Side-chain swaps in a minibinder against a Fulvivirga dehydratase

The target was 3-hydroxyacyl-ACP dehydratase from Fulvivirga: MSMLKGNLYTLGKVVQPEVGHYMVNVSLNVDHDIFKGHFPQQPVLPGVCLLEILKEIISQETGKSWFMSEGVNIKYVKLVDPTKDAQLKFDILTKEVPKGLAATASTFLDNGEVNFKFKGLFELK

The starting design was an 86-residue minibinder: DEDDDDDIVIELFPDPDDEEPVAEVTIDKDGFINFKLTKGVDVLVGAQKVGNFLVITALVLDPDDNDLSPLIVDVIDLPLFDDDDQ

Co-folded model of the target and the binder:
Amino acid sequence: MSMLKGNLYTLGKVVQPEVGHYMVNVSLNVDHDIFKGHFPQQPVLPGVCLLEILKEIISQETGKSWFMSEGVNIKYVKLVDPTKDAQLKFDILTKEVPKGLAATASTFLDNGEVNFKFKGLFELK
Amino acid sequence: DEDDDDDIVIELFPDPDDEEPVAEVTIDKDGFINFKLTKGVDVLVGAQKVGNFLVITALVLDPDDNDLSPLIVDVIDLPLFDDDDQ
């Protein structure tokens, strides 16, 4: 069950060039109420939403329910203003490990700049 | 000597009676975030530099009731390190 999918964002076609590698466009709903509160003078996608979107994509593609148990050197490189950058490309690489699923991901703005970098561990709920 | 103690450290205690946090989150002055959960509580942490402020958000997901826990927001004043306007 997705908290944000179809509400805050819509998910494009997921491309899997190899096992555990997912590439997908995410389109933000610029009219979503979260942007009125975050922030009134300038809408900014909350960083926690990027993490939840990432978890929702991985859960959808694996068919399993995960929790994000570790984050390593996570970086929010650029602020996302949905009125200027409503499209994000997620590039996700996963590998099965004894504790669950190790993942790395980057998100890219339309101009190709990196917006968000993630490395961490997902464990089954 | 830049190996500093200026990292922002956030400890999450969902039960205030616990002596140990369920998660410790560190955020360095370059904006890199590290965390590790000590049990299966689902927590998401975001940190974004907005001007001279570090805006920290945390979301505790309760796996038993499918509702989002309240959004925990913290705003930390940063020294003028990476001020791009002179």

The site centred on the target's strand from Phe67 to Tyr76, with which binder residues 30 to 37 paired through backbone hydrogen bonds. The binder's next strand crossed the target helix bearing Val48, Leu51, Glu52 and Lys55, and reached the target's loop at Leu79. All structures and effects on binding here were computed predictions, not measurements. Each mutant was compared with the parent, meaning the best design up to that point.

With F35Y and N66M, the binder was predicted to bind about as well as before. On the pairing strand, Tyr35 kept the phenylalanine's contacts with target Met68 and Gly71 but lost Glu70 and Ile74. Farther along the binder, Met66 reached target Met1. The swaps may have been individually neutral or may have cancelled, and neither was kept.

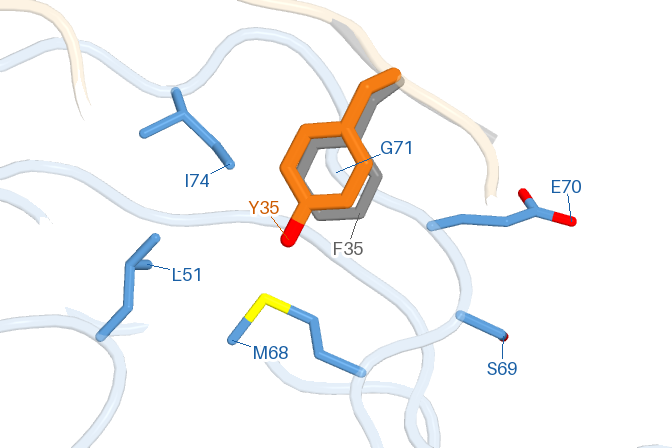
F35Y near target Met68, Gly71 and Ile74, with the old side chain gray, the new one orange and target residues blue. Each close-up shows one of several predicted models, with close polar atoms joined by dashes; the text follows the consensus of the predictions, so the two can differ.

F35G and Q48E together pushed predicted binding downward. The mutant could not be placed reliably on the target, so the only clues were the parent's contacts. Glycine removed the ring lying against target Met68 and Ile74, while glutamate took away the amide that had hydrogen-bonded to the backbone of target Leu45 and Gly47. Either loss could have mattered.

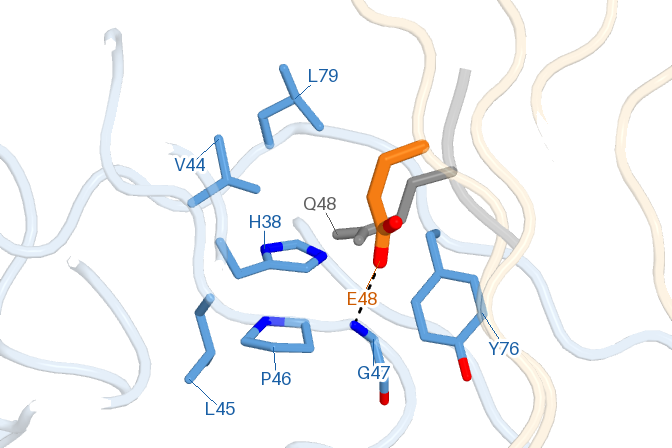
Q48E beside target Leu45, Pro46, Gly47 and Tyr76.

For F35A, K36E and L37V, the predicted direction was downward. Again no trustworthy complex emerged. Alanine lacked the ring at position 35, Glu36 would have faced a like charge in target Glu70, and valine shortened the side chain resting on target Phe67. All were plausible costs, and the starting design remained the parent.

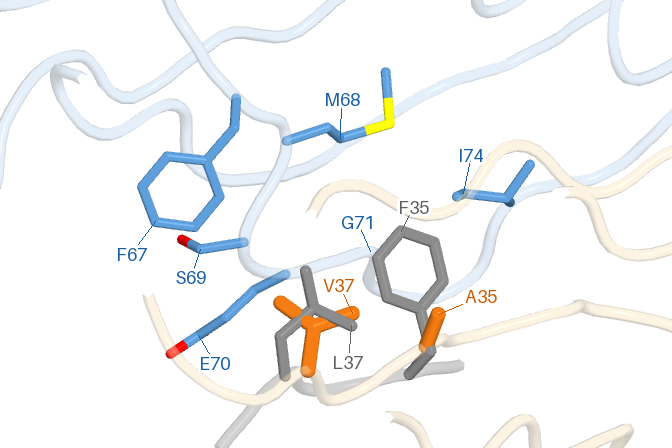
F35A and L37V laid onto the parent's pose, near target Phe67, Met68 and Ile74.

As for G31L, V45I and G46S, the binder ended up with far better predicted binding. Gly46, in the strand crossing the helix, had only grazed the target. Serine nestled against target Gly47, Val48 and Tyr76 and hydrogen-bonded to the Val48 backbone, as small polar residues often do near the start of a helix. Ile45 gained a backbone hydrogen bond to target Tyr76, while position 31 stayed peripheral. The contacts pointed to positions 45 and 46, though no swap was isolated. This mutant became the parent.

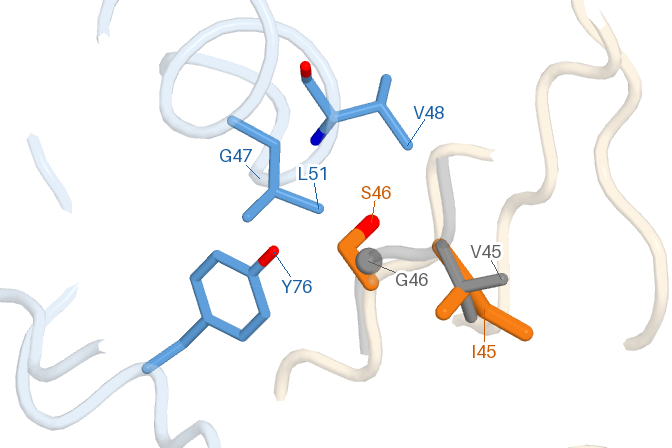
G46S and V45I beside target Gly47, Val48 and Tyr76.

F32W and L61R moved predicted binding upward. Phe32 had covered target Asn73 and Lys75, and the broader tryptophan also reached Ile74 and Lys117. Leu61 had hardly met the helix, whereas arginine formed a salt bridge with target Glu52. Together these gains apparently outweighed Arg61's nearness to the positive target Lys55 and Lys125, and binder Phe35's lost contact with target Ile74. Both swaps were carried forward.

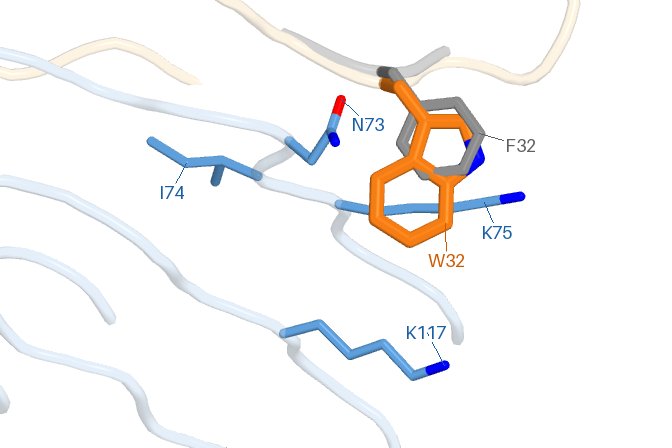
F32W near target Asn73, Ile74, Lys75 and Lys117.

For G40R and K49E, the computed verdict was weaker binding. In a binder loop, Arg40 lay against target Phe67 and Lys125 and hydrogen-bonded to the Lys125 backbone, where glycine had offered little, although binder Asp42 lost its packing against Phe67. Position 49 only brushed target Leu79 with either charge. The contacts did not clearly explain the decline, and the parent stood.

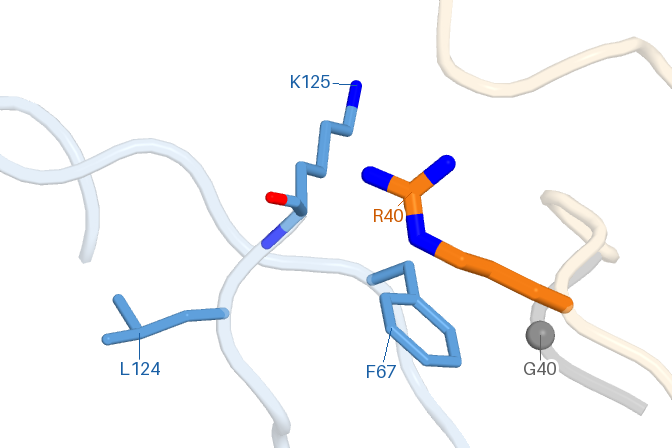
G40R beside target Phe67, Leu124 and Lys125.

With K49S, R61H and N66Q, the binder was predicted to bind worse. His61 touched target Met3 but replaced the salt bridge to target Glu52 with a hydrogen bond, and binder Ile45 lost its bond to target Tyr76. Positions 49 and 66 remained marginal. Since histidine is mostly uncharged, losing the ion pair was a reasonable, unproven explanation.

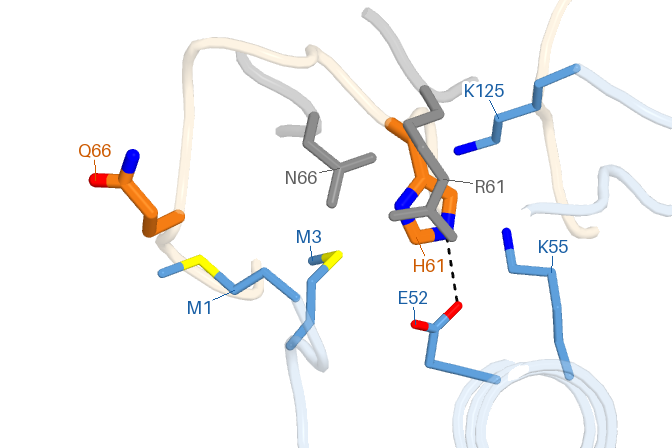
R61H and N66Q near target Met1, Met3 and Glu52.

L31D, D42W and S46Y drove predicted binding sharply downward, leaving no dependable bound arrangement. Binder Asp42 had formed salt bridges with target Lys55 and Lys125, which tryptophan could not replace. Tyrosine was probably too large for serine's niche by target Val48, and Asp31 put a poor strand former into the pairing strand. The blame could not be divided.

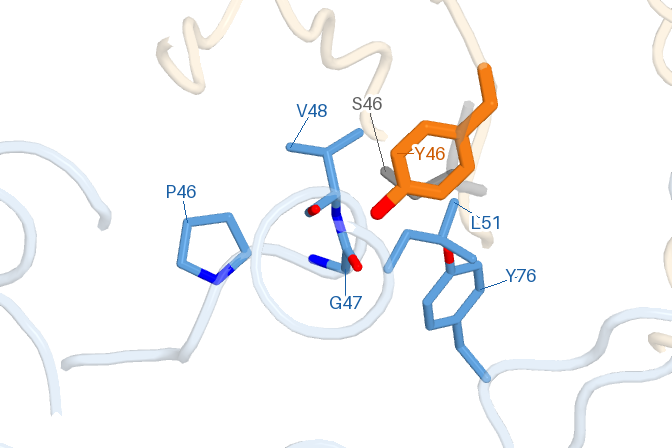
S46Y laid onto the parent's pose, beside target Gly47, Val48 and Tyr76.

For N34H and K36N, the modelled effect on binding was a decline. Asn34 had hydrogen-bonded to both the side chain and backbone of target Asn73, whereas histidine bonded to the Val72 backbone. Binder Ile33 and Ser46 also lost hydrogen bonds, to target Asn73 and Val48 respectively. Asn36 still touched target Glu70, so the disturbed bonding around position 34 seemed the likelier cause.

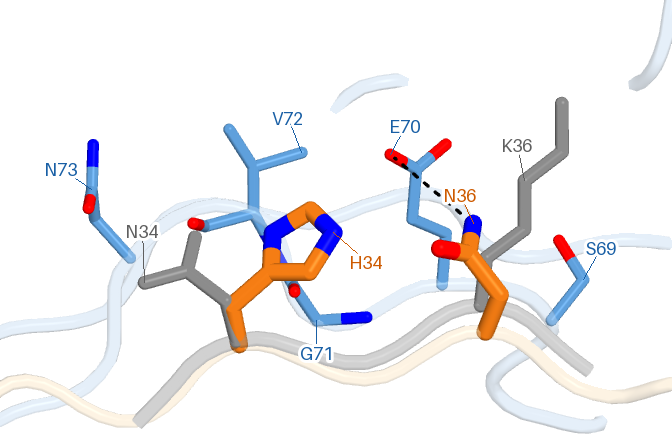
N34H and K36N along target Glu70, Val72 and Asn73.

As for D30N and K36L, predicted binding ended up far worse, and the binder's placement became uncertain. Asp30 had held target Lys75 through a backbone hydrogen bond, which asparagine could in principle retain, and Lys36 had rested on target Glu70. Each swap removed a charge near an opposite one, so lost attraction may have contributed.

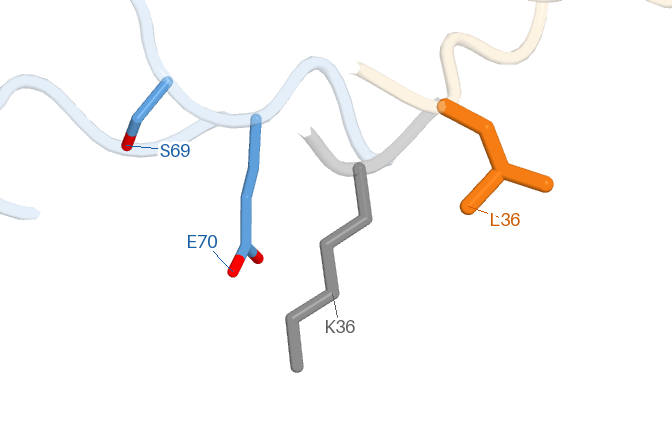
K36L beside target Ser69 and Glu70.

D30M and A47G sent predicted binding steeply downward. There was no reliable complex to inspect. Methionine removed the acid near target Lys75, while glycine may have loosened the binder's strand at a position that had scarcely touched target Tyr76. Asp30 had now been replaced in two badly faring mutants, though never alone.

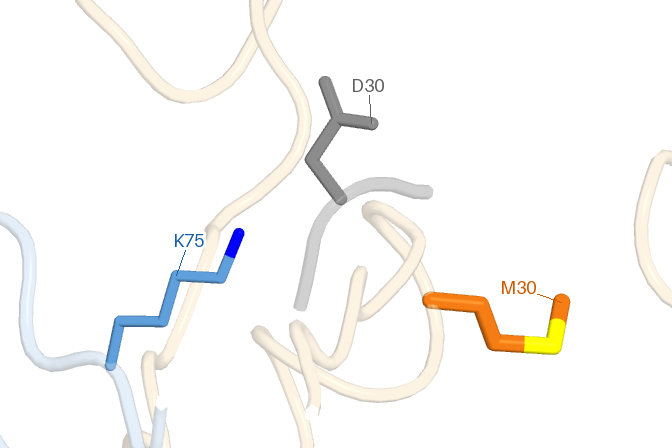
D30M laid onto the parent's pose, next to target Lys75.

For I33L, F35V and L44P, the prediction was a large fall in binding. Leu33 lost contact with target Tyr76 and the backbone bond to Asn73, and binder Asn34 also let go of Asn73. Val35 still reached target Met68, but Pro44 gave up leucine's packing against target Val48 and Leu51. Proline lacks a backbone NH and may have distorted its strand. New contacts elsewhere evidently did not compensate.

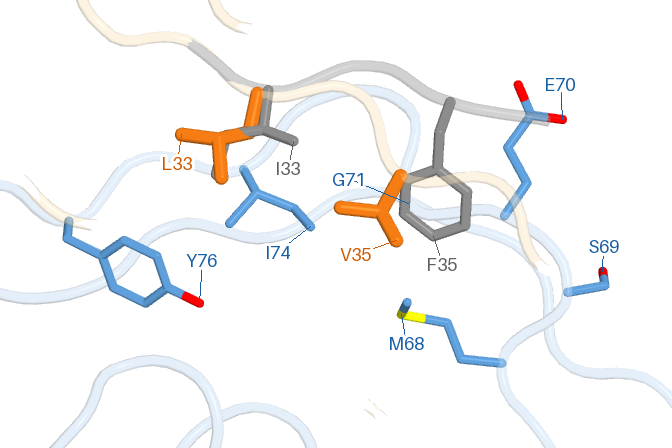
F35V and I33L near target Met68, Ile74 and Tyr76.

With W32T and L44H, the binder was expected to bind far worse. Of tryptophan's partners, threonine retained only target Asn73. His44 actually touched more of the target than leucine had, and hydrogen-bonded to Glu52. Extra contacts were no guarantee of improvement: losing the broad ring, placing a polar group against target Val48 and Leu51, or both, probably cost more.

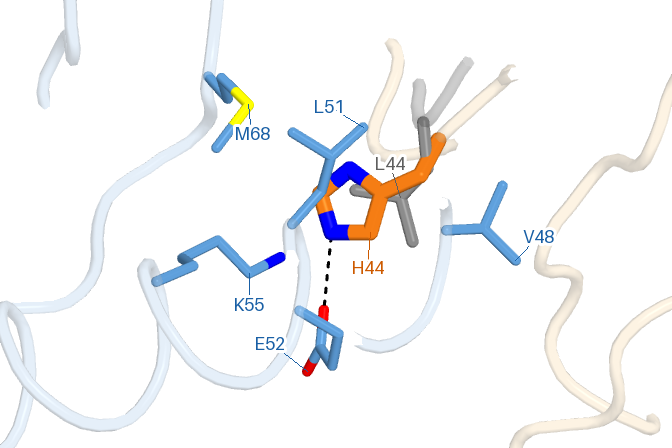
L44H among target Val48, Leu51, Glu52 and Met68.

I33T, V50I and V75K pushed predicted binding far down. Thr33 preserved the backbone pairing but lost isoleucine's packing against target Ile74 and Tyr76, and binder Trp32 and Asn34 shed contacts too. Ile50 kept valine's partners, target Phe39 and Leu79, while binder Lys75 newly reached Phe39. This suggested that the strand needed hydrophobic contact as well as hydrogen bonds.

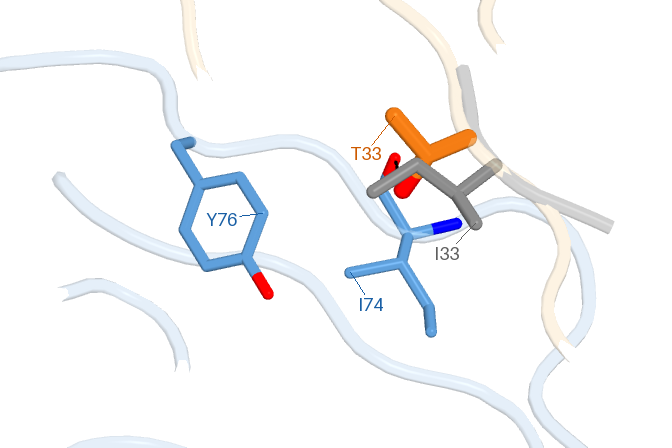
I33T beside target Ile74 and Tyr76.

For L31G and I33L, the computed direction was downward. Leu33 maintained the strand pairing and touched target Ile74, but again missed Tyr76. Position 31 made little contact before or after, so any cost of glycine probably came through flexibility. Isoleucine's branching close to the backbone may also have suited this strand better than leucine's shape.

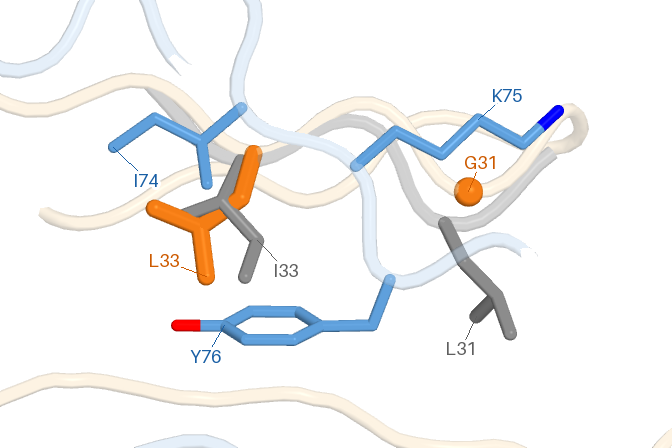
I33L and L31G near target Ile74, Lys75 and Tyr76.

As for L31Y, V41F and V50I, the binder came out with weaker predicted binding. The new rings at 31 and 41 merely skimmed the target, as their predecessors had, and Ile50 met the same target Phe39 and Leu79 as valine. The contacts left this result unexplained, and the parent was unchanged.

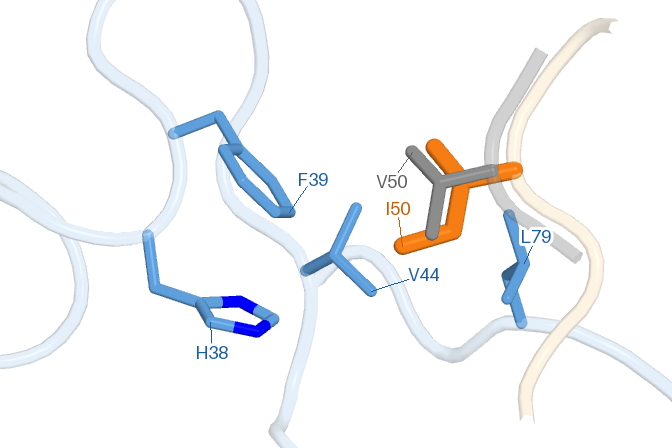
V50I beside target Phe39 and Leu79.

G40R and D67K lifted predicted binding. Where glycine had barely reached target Phe67, Arg40 lay against the ring, formed a salt bridge with target Glu123 and hydrogen-bonded to the Leu124 backbone. Binder position 67 went from a faint touch on target Met3 to no steady contact. G40R had fared worse alongside K49E, without that salt bridge, so its value apparently depended on the accompanying swap. Both swaps were kept.

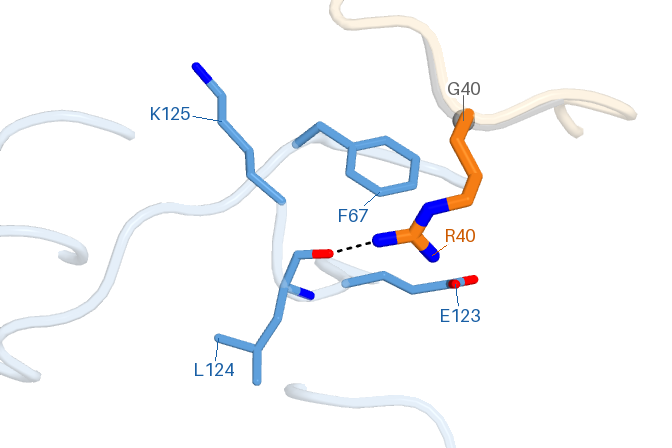
G40R near target Phe67, Glu123 and Leu124.

That mutant was the best overall, predicted to bind far better than the start, with a confidently modelled interface. It carried G31L, F32W, G40R, V45I, G46S, L61R and D67K: DEDDDDDIVIELFPDPDDEEPVAEVTIDKDLWINFKLTKRVDVLISAQKVGNFLVITALVRDPDDNKLSPLIVDVIDLPLFDDDDQ

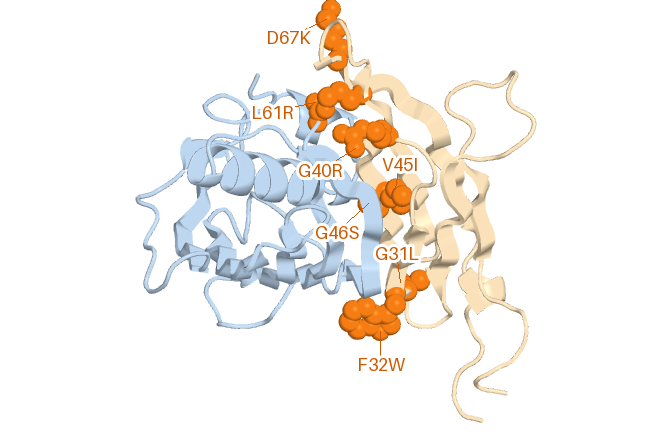
The final complex, with the target pale blue, the binder pale orange and side chains differing from the start as orange spheres.

Because swaps always came in groups, the preferences of single positions remained inferences. The predictions favored a binder strand paired with the target's and supported by side chains: tryptophan at 32 over target Asn73 and Lys75, isoleucine at 33 against Ile74 and Tyr76, asparagine at 34 bonding to Asn73, and an aromatic ring at 35 on Met68. On the next binder strand, they favored leucine at 44 against target Val48 and Leu51, isoleucine at 45, and a small serine at 46 and a neutral glutamine at 48 to meet the backbone at the start of the target helix.

Around this core, the predictions favored complementary charges: binder Asp30 near target Lys75, Lys36 with target Glu70, Arg40 with target Glu123 (alongside binder Lys67), Asp42 with target Lys55 and Lys125, and Arg61 with target Glu52. They disfavored mutants that removed those charges, shrank the aromatic residues, made positions 33 or 44 polar, crowded position 46, or introduced glycine or proline into the interface strands.